The target was tRNA (N6-threonylcarbamoyladenosine(37)-N6)-methyltransferase TrmO from a Rhodospirillaceae bacterium, or possibly one domain of it.

Target sequence: MPQTASVTYIGKIITPYQNTDQCPGQARPENGTCQIVVNEEFAPAIQGLKIGGHIQVLYWFNQADRTALQRIPKWSKNNEMRGVFSIRSPMRPNPIALSTVEIFAIDENILTVTSMDCIDGTPLLDIKPYINQLEK

Starting nanobody, numbered sequentially along the chain: QVKLQESGGGLVQPGGSLRLSCASSVPLSSLSFMGWYRQAPGKQRELVAGIARSGFSIYADSVKGRFTISRDDAKNTVFLQMNSLTTEDTAVYYCNADKISPSKLSRYWGQGTQVTVSS

Computed backbone of the complex, before any changes:
């Protein structure tokens, strides 16, 4: 049997998008803002985040097809199948999404950040500080 | 209920300036974020500039260095100073405000003000 571990959702992401067709292809400042709501029991973990700082947000595409190992990416011009680890498809064995966002406001357990690419209510898995050498 | 009223739009020549205002019916301190969006004909609405309750500001790449967003909490008003305008800035500009609670984002929009940059 494959080894597994469990995670606890630590919050949710609030966006204006009700379905995947409304979502932008990637997080960009021109798409506006959204909120990250950290569950109150985890709110102390926000200590040390700063307005103007960047964070990496891990969230869960809970409606994804988790059996997918290869797909034709939406941006493909030649319809070539690619392994999901070589593309940013939400359809993958563990549909963990990653976005780097800028913090605009911190109001108790709620972060206002640059817009994200997910539907309203998407589960939050984790927040990590931005590491400068991993970003262009 | 949050009502937003834009003003300051109009016709201006390339290289000119305009200052947009957005008056809020509620104190700005009750809003988590205010922004200016724009929409040109046939294009999607895009965020141009935003300002958080803290005063922290963000800008679209296309307007950085030319536009400045600011707020005056005493007047319940957010401003967008637009300098060095080009024809690509022609659009309807909308004021937006976000009001948050732990379970809900409420977004409010003004009716828009036309900015036309032409010679």

All structures and outcomes were computed, not measured, with each effect inferred from how a predictive model rated one interface against another.

The first variant, p.Ser32Trp in CDR1, ranked worse than the starting design. The swap replaced a small polar side chain with the largest aromatic one. Neither sequence could be placed on the target with confidence, so there were no reliable contacts to explain the decline. The starting design remained the baseline.

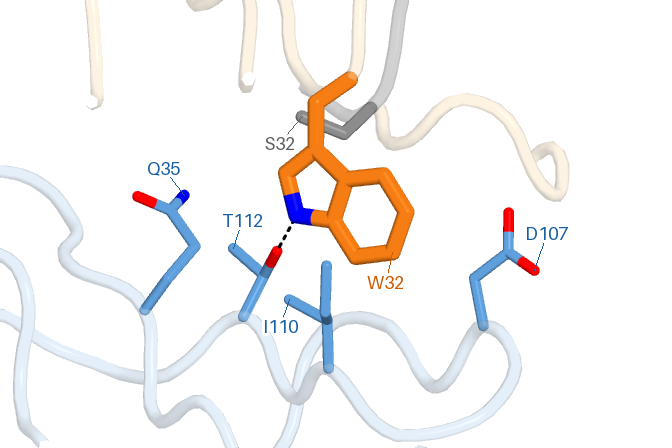
The binder's p.Ser32Trp swap near target Gln35, Asp107, Ile110 and Thr112, with the old side chain in gray, the new one in orange and target residues in blue. Only one of the repeated predictions is pictured each time, with dashes for its possible hydrogen bonds; the text follows the consensus of the predictions, so the two can differ.

The double swap p.Pro102Arg + p.Leu105Val, both in CDR3, scored far above the baseline. The nanobody now took up a defined position on the target. Its Val105 rested against target Gln35 and Ile110, both on strands, while its Arg102 found no consistent partner. A compact, branched valine may have fitted that surface better than leucine, and removing a proline may have let the loop adopt a more suitable shape. Neither swap was tested alone, so the gain belonged to the pair, and both entered the new baseline.

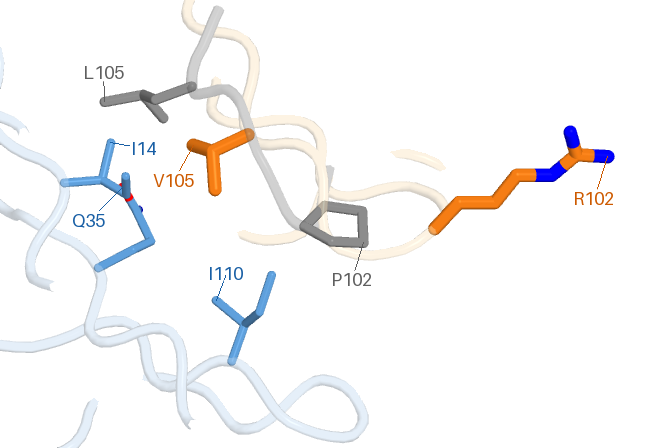
The binder's p.Pro102Arg + p.Leu105Val swaps, shown with target Ile14, Gln35 and Ile110.

Predicted binding was sharply reduced by p.Arg53Phe + p.Asp98Glu. In the baseline, Arg53 in the binder's CDR2 formed a salt bridge with target Asp107, and Asp98 in its CDR3 hydrogen-bonded to target Thr33 and Gln35. The variant no longer docked in any dependable way. Phenylalanine could not supply the positive charge for a salt bridge, and glutamate, though still acidic, was one carbon longer and may have overshot the hydrogen-bonding position. Either change could have been responsible, and neither was kept.

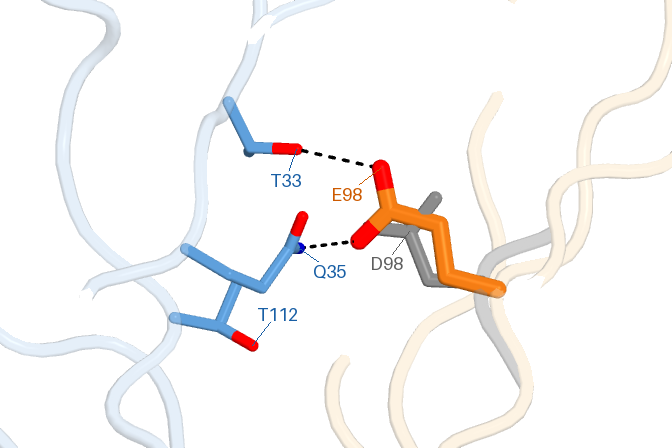
The binder's p.Asp98Glu swap, shown with target Thr33, Gln35 and Thr112.

The variant p.Arg53Asn + p.Ile100Tyr also ranked far worse than the baseline. Short and uncharged, the binder's Asn53 made no lasting contact in place of the salt bridge to target Asp107. In CDR3, Ile100 had lain against target Asp107 and Ile110. Tyrosine kept those contacts, leaned on target Gln35 as well, and hydrogen-bonded to both Gln35 and Thr112. The lost salt bridge was a plausible cause of the decline, but this comparison could not show whether the tyrosine softened the loss or added to it. Both swaps were dropped.

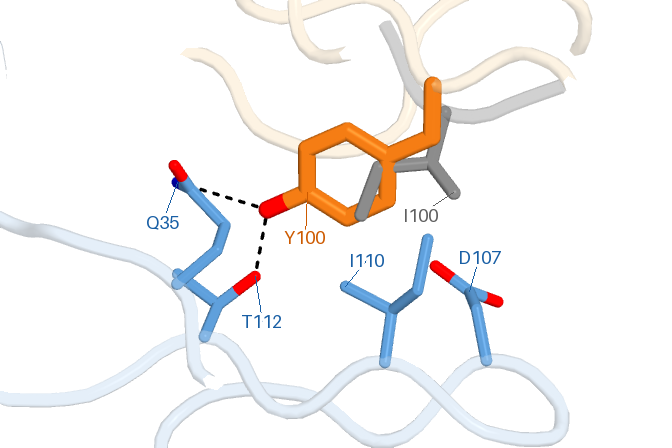
The binder's p.Ile100Tyr swap, shown with target Gln35, Asp107, Ile110 and Thr112.

With p.Phe56Tyr in CDR2, predicted binding was improved. The binder's phenylalanine had sat against target Ile51, Gly52 and Phe104, a largely nonpolar patch where the absence of a side chain on glycine lets a ring approach closely. Tyrosine preserved all of this and also touched target Glu102, forming a hydrogen bond with it. The swap added only a hydroxyl, so the likely benefit was that it engaged a neighboring acid without giving up the aromatic packing. Tyr56 was carried into the baseline.

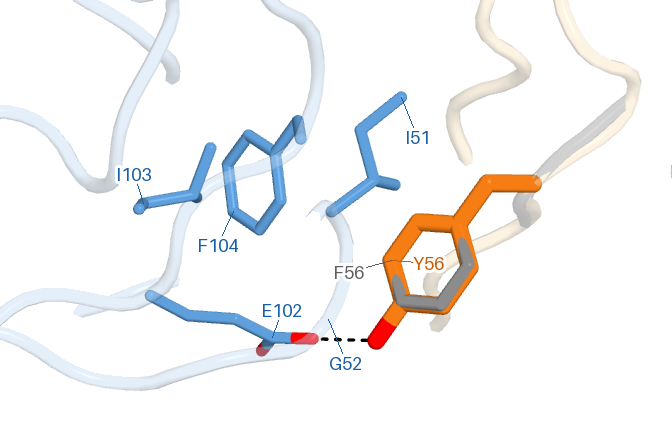
The binder's p.Phe56Tyr swap, shown with target Ile51, Gly52, Glu102, Ile103 and Phe104.

Combining p.Tyr56Phe + p.Asp98Leu gave a variant that scored far below the baseline. The binder's restored Phe56 still lay on the same patch but could not hydrogen-bond to target Glu102. Its Leu98 made only packing contacts, with target Gln35 and Thr112, where aspartate had hydrogen-bonded to Thr33 and Gln35. Binder Phe33 also lost touch with target Thr112. The previous comparison had shown a smaller gap between phenylalanine and tyrosine, which suggested that putting a nonpolar residue at position 98 carried a cost of its own. The baseline stood.

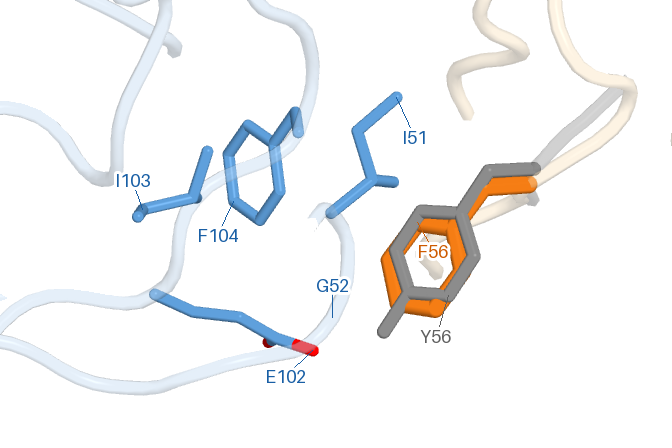
The binder's p.Tyr56Phe swap, shown with target Ile51, Gly52, Glu102, Ile103 and Phe104.

The single swap p.Tyr56Arg ranked worse. Arginine formed a salt bridge with target Glu102 and stayed against Gly52 and Phe104, but it gave up the tyrosine's contact with Ile51. Elsewhere, binder Ala52, Ile58 and Ala60 gained contacts with target Phe104, Pro29 and Glu30, respectively, while binder Ser32 lost its hydrogen bond to target Asp107. A flexible, charged chain probably covered the nonpolar patch less well than a flat ring, and the new charge pair apparently did not make up the difference. Tyrosine was retained.

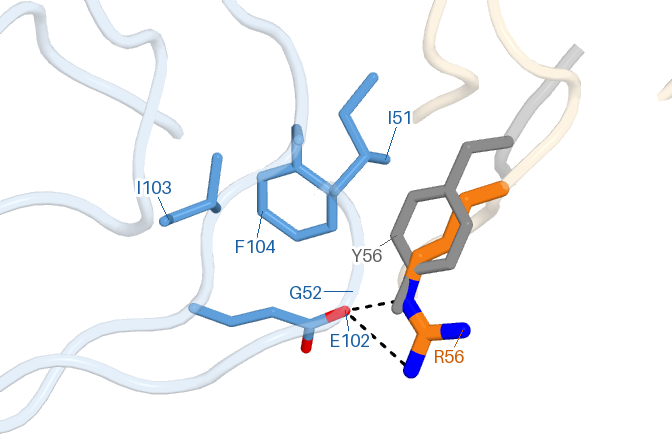
The binder's p.Tyr56Arg swap, shown with target Ile51, Gly52, Glu102, Ile103 and Phe104.

Two positions along CDR2, p.Ile58Trp scored above the baseline. The binder's isoleucine had contacted only target Phe104, whereas tryptophan spanned from that strand residue to Pro29 in a target helix. Proline and phenylalanine rings both make good partners for a broad indole, so the gain probably came from covering more nonpolar surface. Binder Tyr56 stopped packing against target Glu102 but kept its hydrogen bond to it. Trp58 joined the baseline.

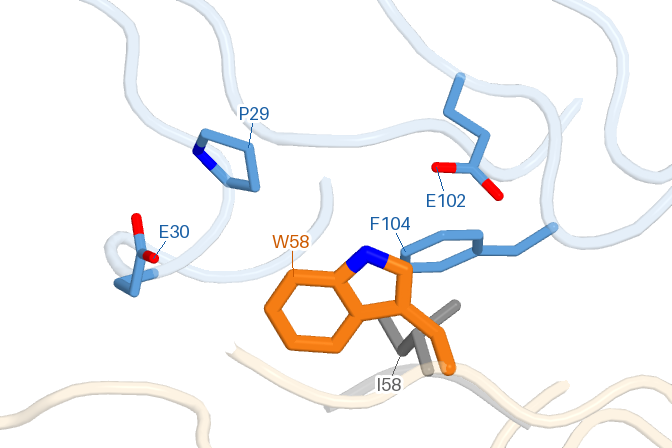
The binder's p.Ile58Trp swap, shown with target Pro29, Glu30, Glu102 and Phe104.

Predicted binding was essentially unchanged by p.Ser54Thr, also in CDR2. The binder's serine only grazed target Ile51, and threonine did the same. At this edge of the interface, the extra methyl group seemed to find nothing more to bury and nothing to collide with. The baseline kept its serine.

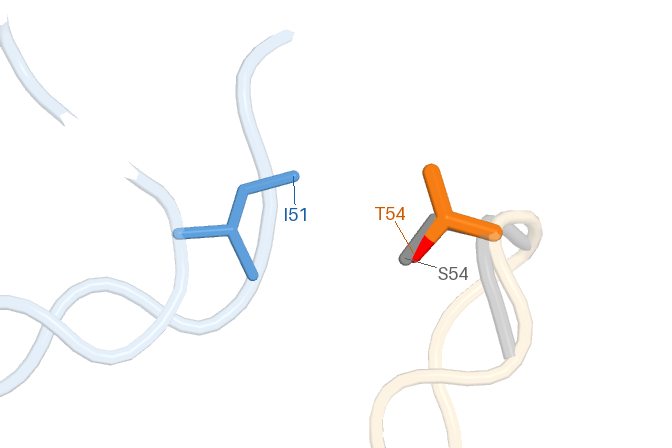
The binder's p.Ser54Thr swap, shown with target Ile51.

The CDR3 variant p.Ser103Asn + p.Lys104Arg ranked about level with the baseline. Binder Ser103 had brushed target Asn109 and Ile110, and the longer asparagine formed a hydrogen bond with Asn109. At binder position 104, neither lysine nor arginine engaged the target consistently. Meanwhile, binder Arg107 lost its hydrogen bond to the backbone of target Thr33. The gain and loss may have canceled, or both may have mattered little, and the swaps were not adopted.

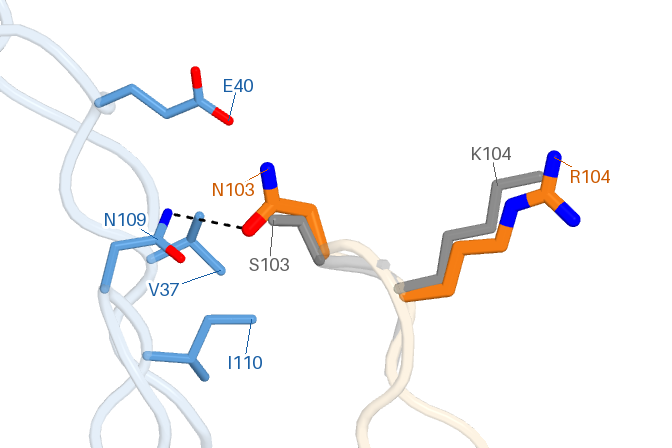
The binder's p.Ser103Asn + p.Lys104Arg swaps, shown with target Val37, Glu40, Asn109 and Ile110.

Tested on its own, p.Ile100Tyr scored below the baseline. As before, the binder's tyrosine kept the isoleucine's contacts with target Asp107 and Ile110, added packing against Gln35, and hydrogen-bonded to Gln35 and Thr112. These contacts did not explain the decline, although the larger ring may have been awkward to accommodate. Additional hydrogen bonds evidently did not guarantee a better rank, and Ile100 stayed. The drop was smaller than when p.Arg53Asn had accompanied the swap, consistent with a contribution from binder Arg53, though the two comparisons used different baselines.

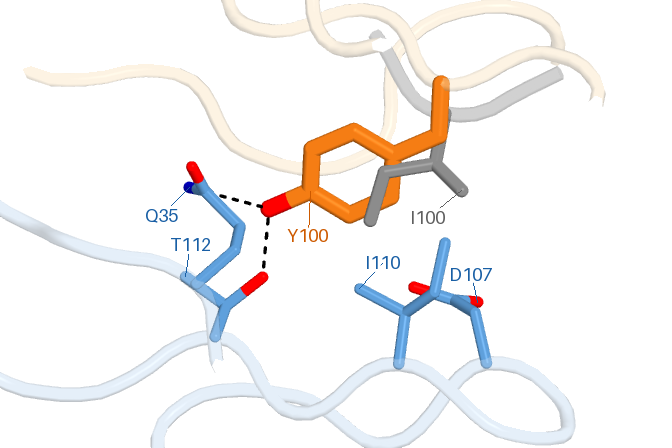
The binder's p.Ile100Tyr swap, shown with target Gln35, Asp107, Ile110 and Thr112.

The swap p.Tyr56Ser left predicted binding greatly reduced. The binder's tyrosine had covered target Ile51, Gly52 and Phe104 while hydrogen-bonding to Glu102, but serine managed only a glancing contact with Ile51. Binder Ser32 again lost its hydrogen bond to target Asp107. Taken with the phenylalanine and arginine variants, this suggested that position 56 needed a ring to cover the patch, and that a hydroxyl helped when held far enough out to reach the glutamate. Tyr56 remained in place.

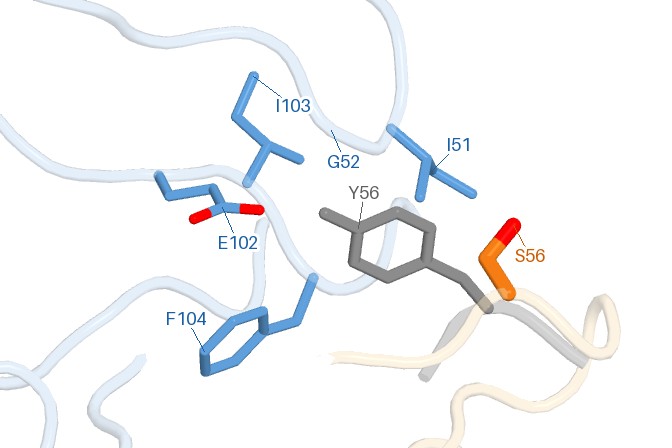
The binder's p.Tyr56Ser swap, shown with target Ile51, Gly52, Glu102, Ile103 and Phe104.

In CDR3, p.Arg107Lys scored about the same as the baseline. The binder's arginine had hydrogen-bonded to the side chains of target Thr33 and Gln35 and to the backbone of Thr33. Lysine kept the side-chain bonds and lost the backbone one, which therefore appeared dispensable. Either long, positively charged donor seemed to serve here, and the baseline continued with arginine.

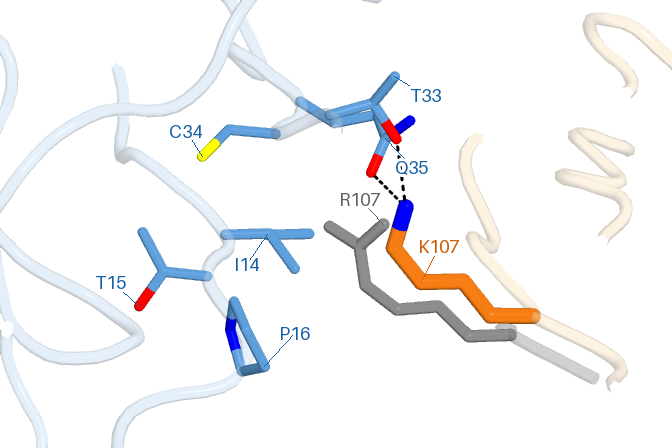
The binder's p.Arg107Lys swap, shown with target Ile14, Thr15, Pro16, Thr33, Cys34 and Gln35.

Reversing the charge with p.Arg107Glu produced a variant that ranked far worse. Where the binder's arginine had bonded to target Thr33 and Gln35, no reliable contacts could be assigned, because the complex no longer had a trustworthy arrangement. Glutamate cannot ordinarily donate hydrogen bonds, and it may also have been repelled by the binder's own Asp98, which engaged the same target residues. Either explanation fitted the tolerance for lysine. The swap was discarded.

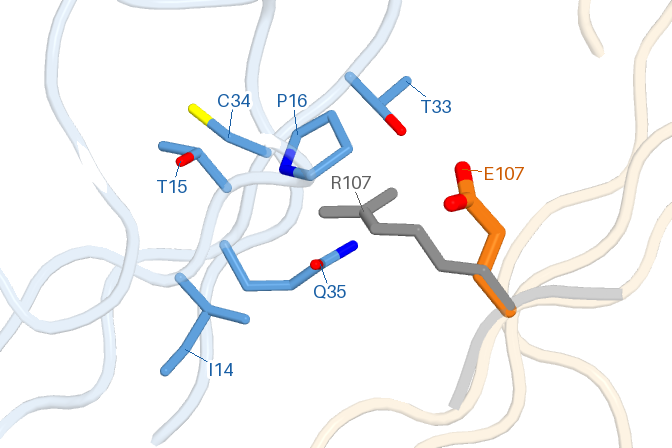
The binder's p.Arg107Glu swap, with the variant laid onto the earlier design's pose, shown with target Ile14, Thr15, Pro16, Thr33, Cys34 and Gln35.

For p.Asp98Ile + p.Arg107Lys, predicted binding was markedly reduced. The nanobody shifted on the target, and its Ile98 made only faint contact with target Ile14 and Gln35, in place of the aspartate's hydrogen bonds to Thr33 and Gln35. Binder Lys107 left those same partners for the backbone of target Thr15 and a salt bridge with Asp120. Binder Phe33 traded target Thr33 and Phe104 for Gln35, binder Trp58 picked up target Gly32 and Thr33, and binder Ser32 lost its bond to target Asp107. Since lysine alone had been neutral, the loss of Asp98 was the likelier cause, though the two swaps may have interacted. Neither was kept.

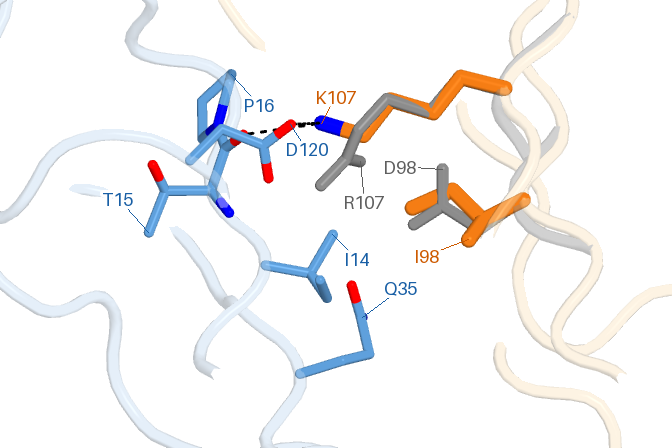
The binder's p.Asp98Ile + p.Arg107Lys swaps, with the old binder laid onto the new pose, shown with target Ile14, Thr15, Pro16, Gln35 and Asp120.

The best design overall carried p.Phe56Tyr + p.Ile58Trp + p.Pro102Arg + p.Leu105Val. It ranked far better than the starting nanobody and had a confidently predicted interface.

Final sequence: QVKLQESGGGLVQPGGSLRLSCASSVPLSSLSFMGWYRQAPGKQRELVAGIARSGYSWYADSVKGRFTISRDDAKNTVFLQMNSLTTEDTAVYYCNADKISRSKVSRYWGQGTQVTVSS

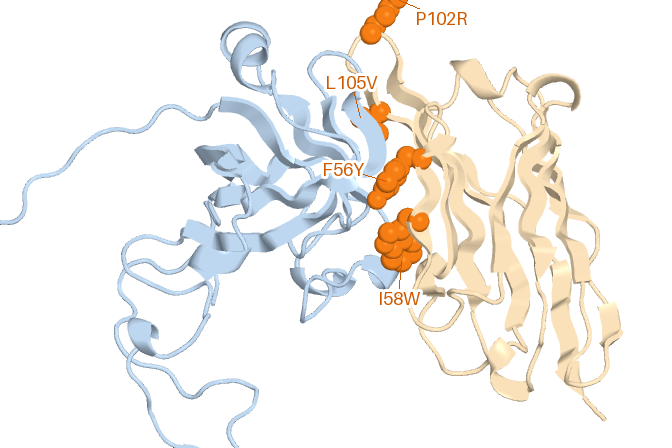
The whole final complex, with the target in pale blue, the binder in pale orange and the side chains that differ from the start as orange spheres.

Against this target, the predictions favored aromatic side chains over the nonpolar surface around Phe104. Tyrosine at binder position 56 covered target Ile51, Gly52 and Phe104 and bonded to Glu102, while tryptophan at 58 linked target Phe104 with Pro29. Binder Phe33, never varied, lay against target Thr33, Phe104 and Thr112. The framework, also untested, contributed through Tyr37, Glu46 and Leu47 around target Glu30 and Gly32, including a backbone hydrogen bond from Leu47 to Glu30.

At target Thr33 and Gln35, the predictions favored polar partners: aspartate at binder position 98 and arginine or lysine at 107. Target Asp107 was met by a salt bridge from binder Arg53 and a hydrogen bond from binder Ser32. Compact aliphatic residues accompanied these, with binder Ile100 against target Asp107 and Ile110, and binder Val105, which had arrived together with Arg102, finally resting on target Ile14 and Gln35. Binder positions 54, 103 and 104 tolerated conservative swaps without benefit.

The predictions argued against losing the ring at binder position 56, placing tyrosine at 100 or putting an acid at 107. They also disfavored tryptophan at 32, though this was tested only before the binder had a defined pose. Every variant that replaced binder Arg53 or Asp98 ranked far worse, always alongside a second swap, so keeping both was the choice the predictions best supported.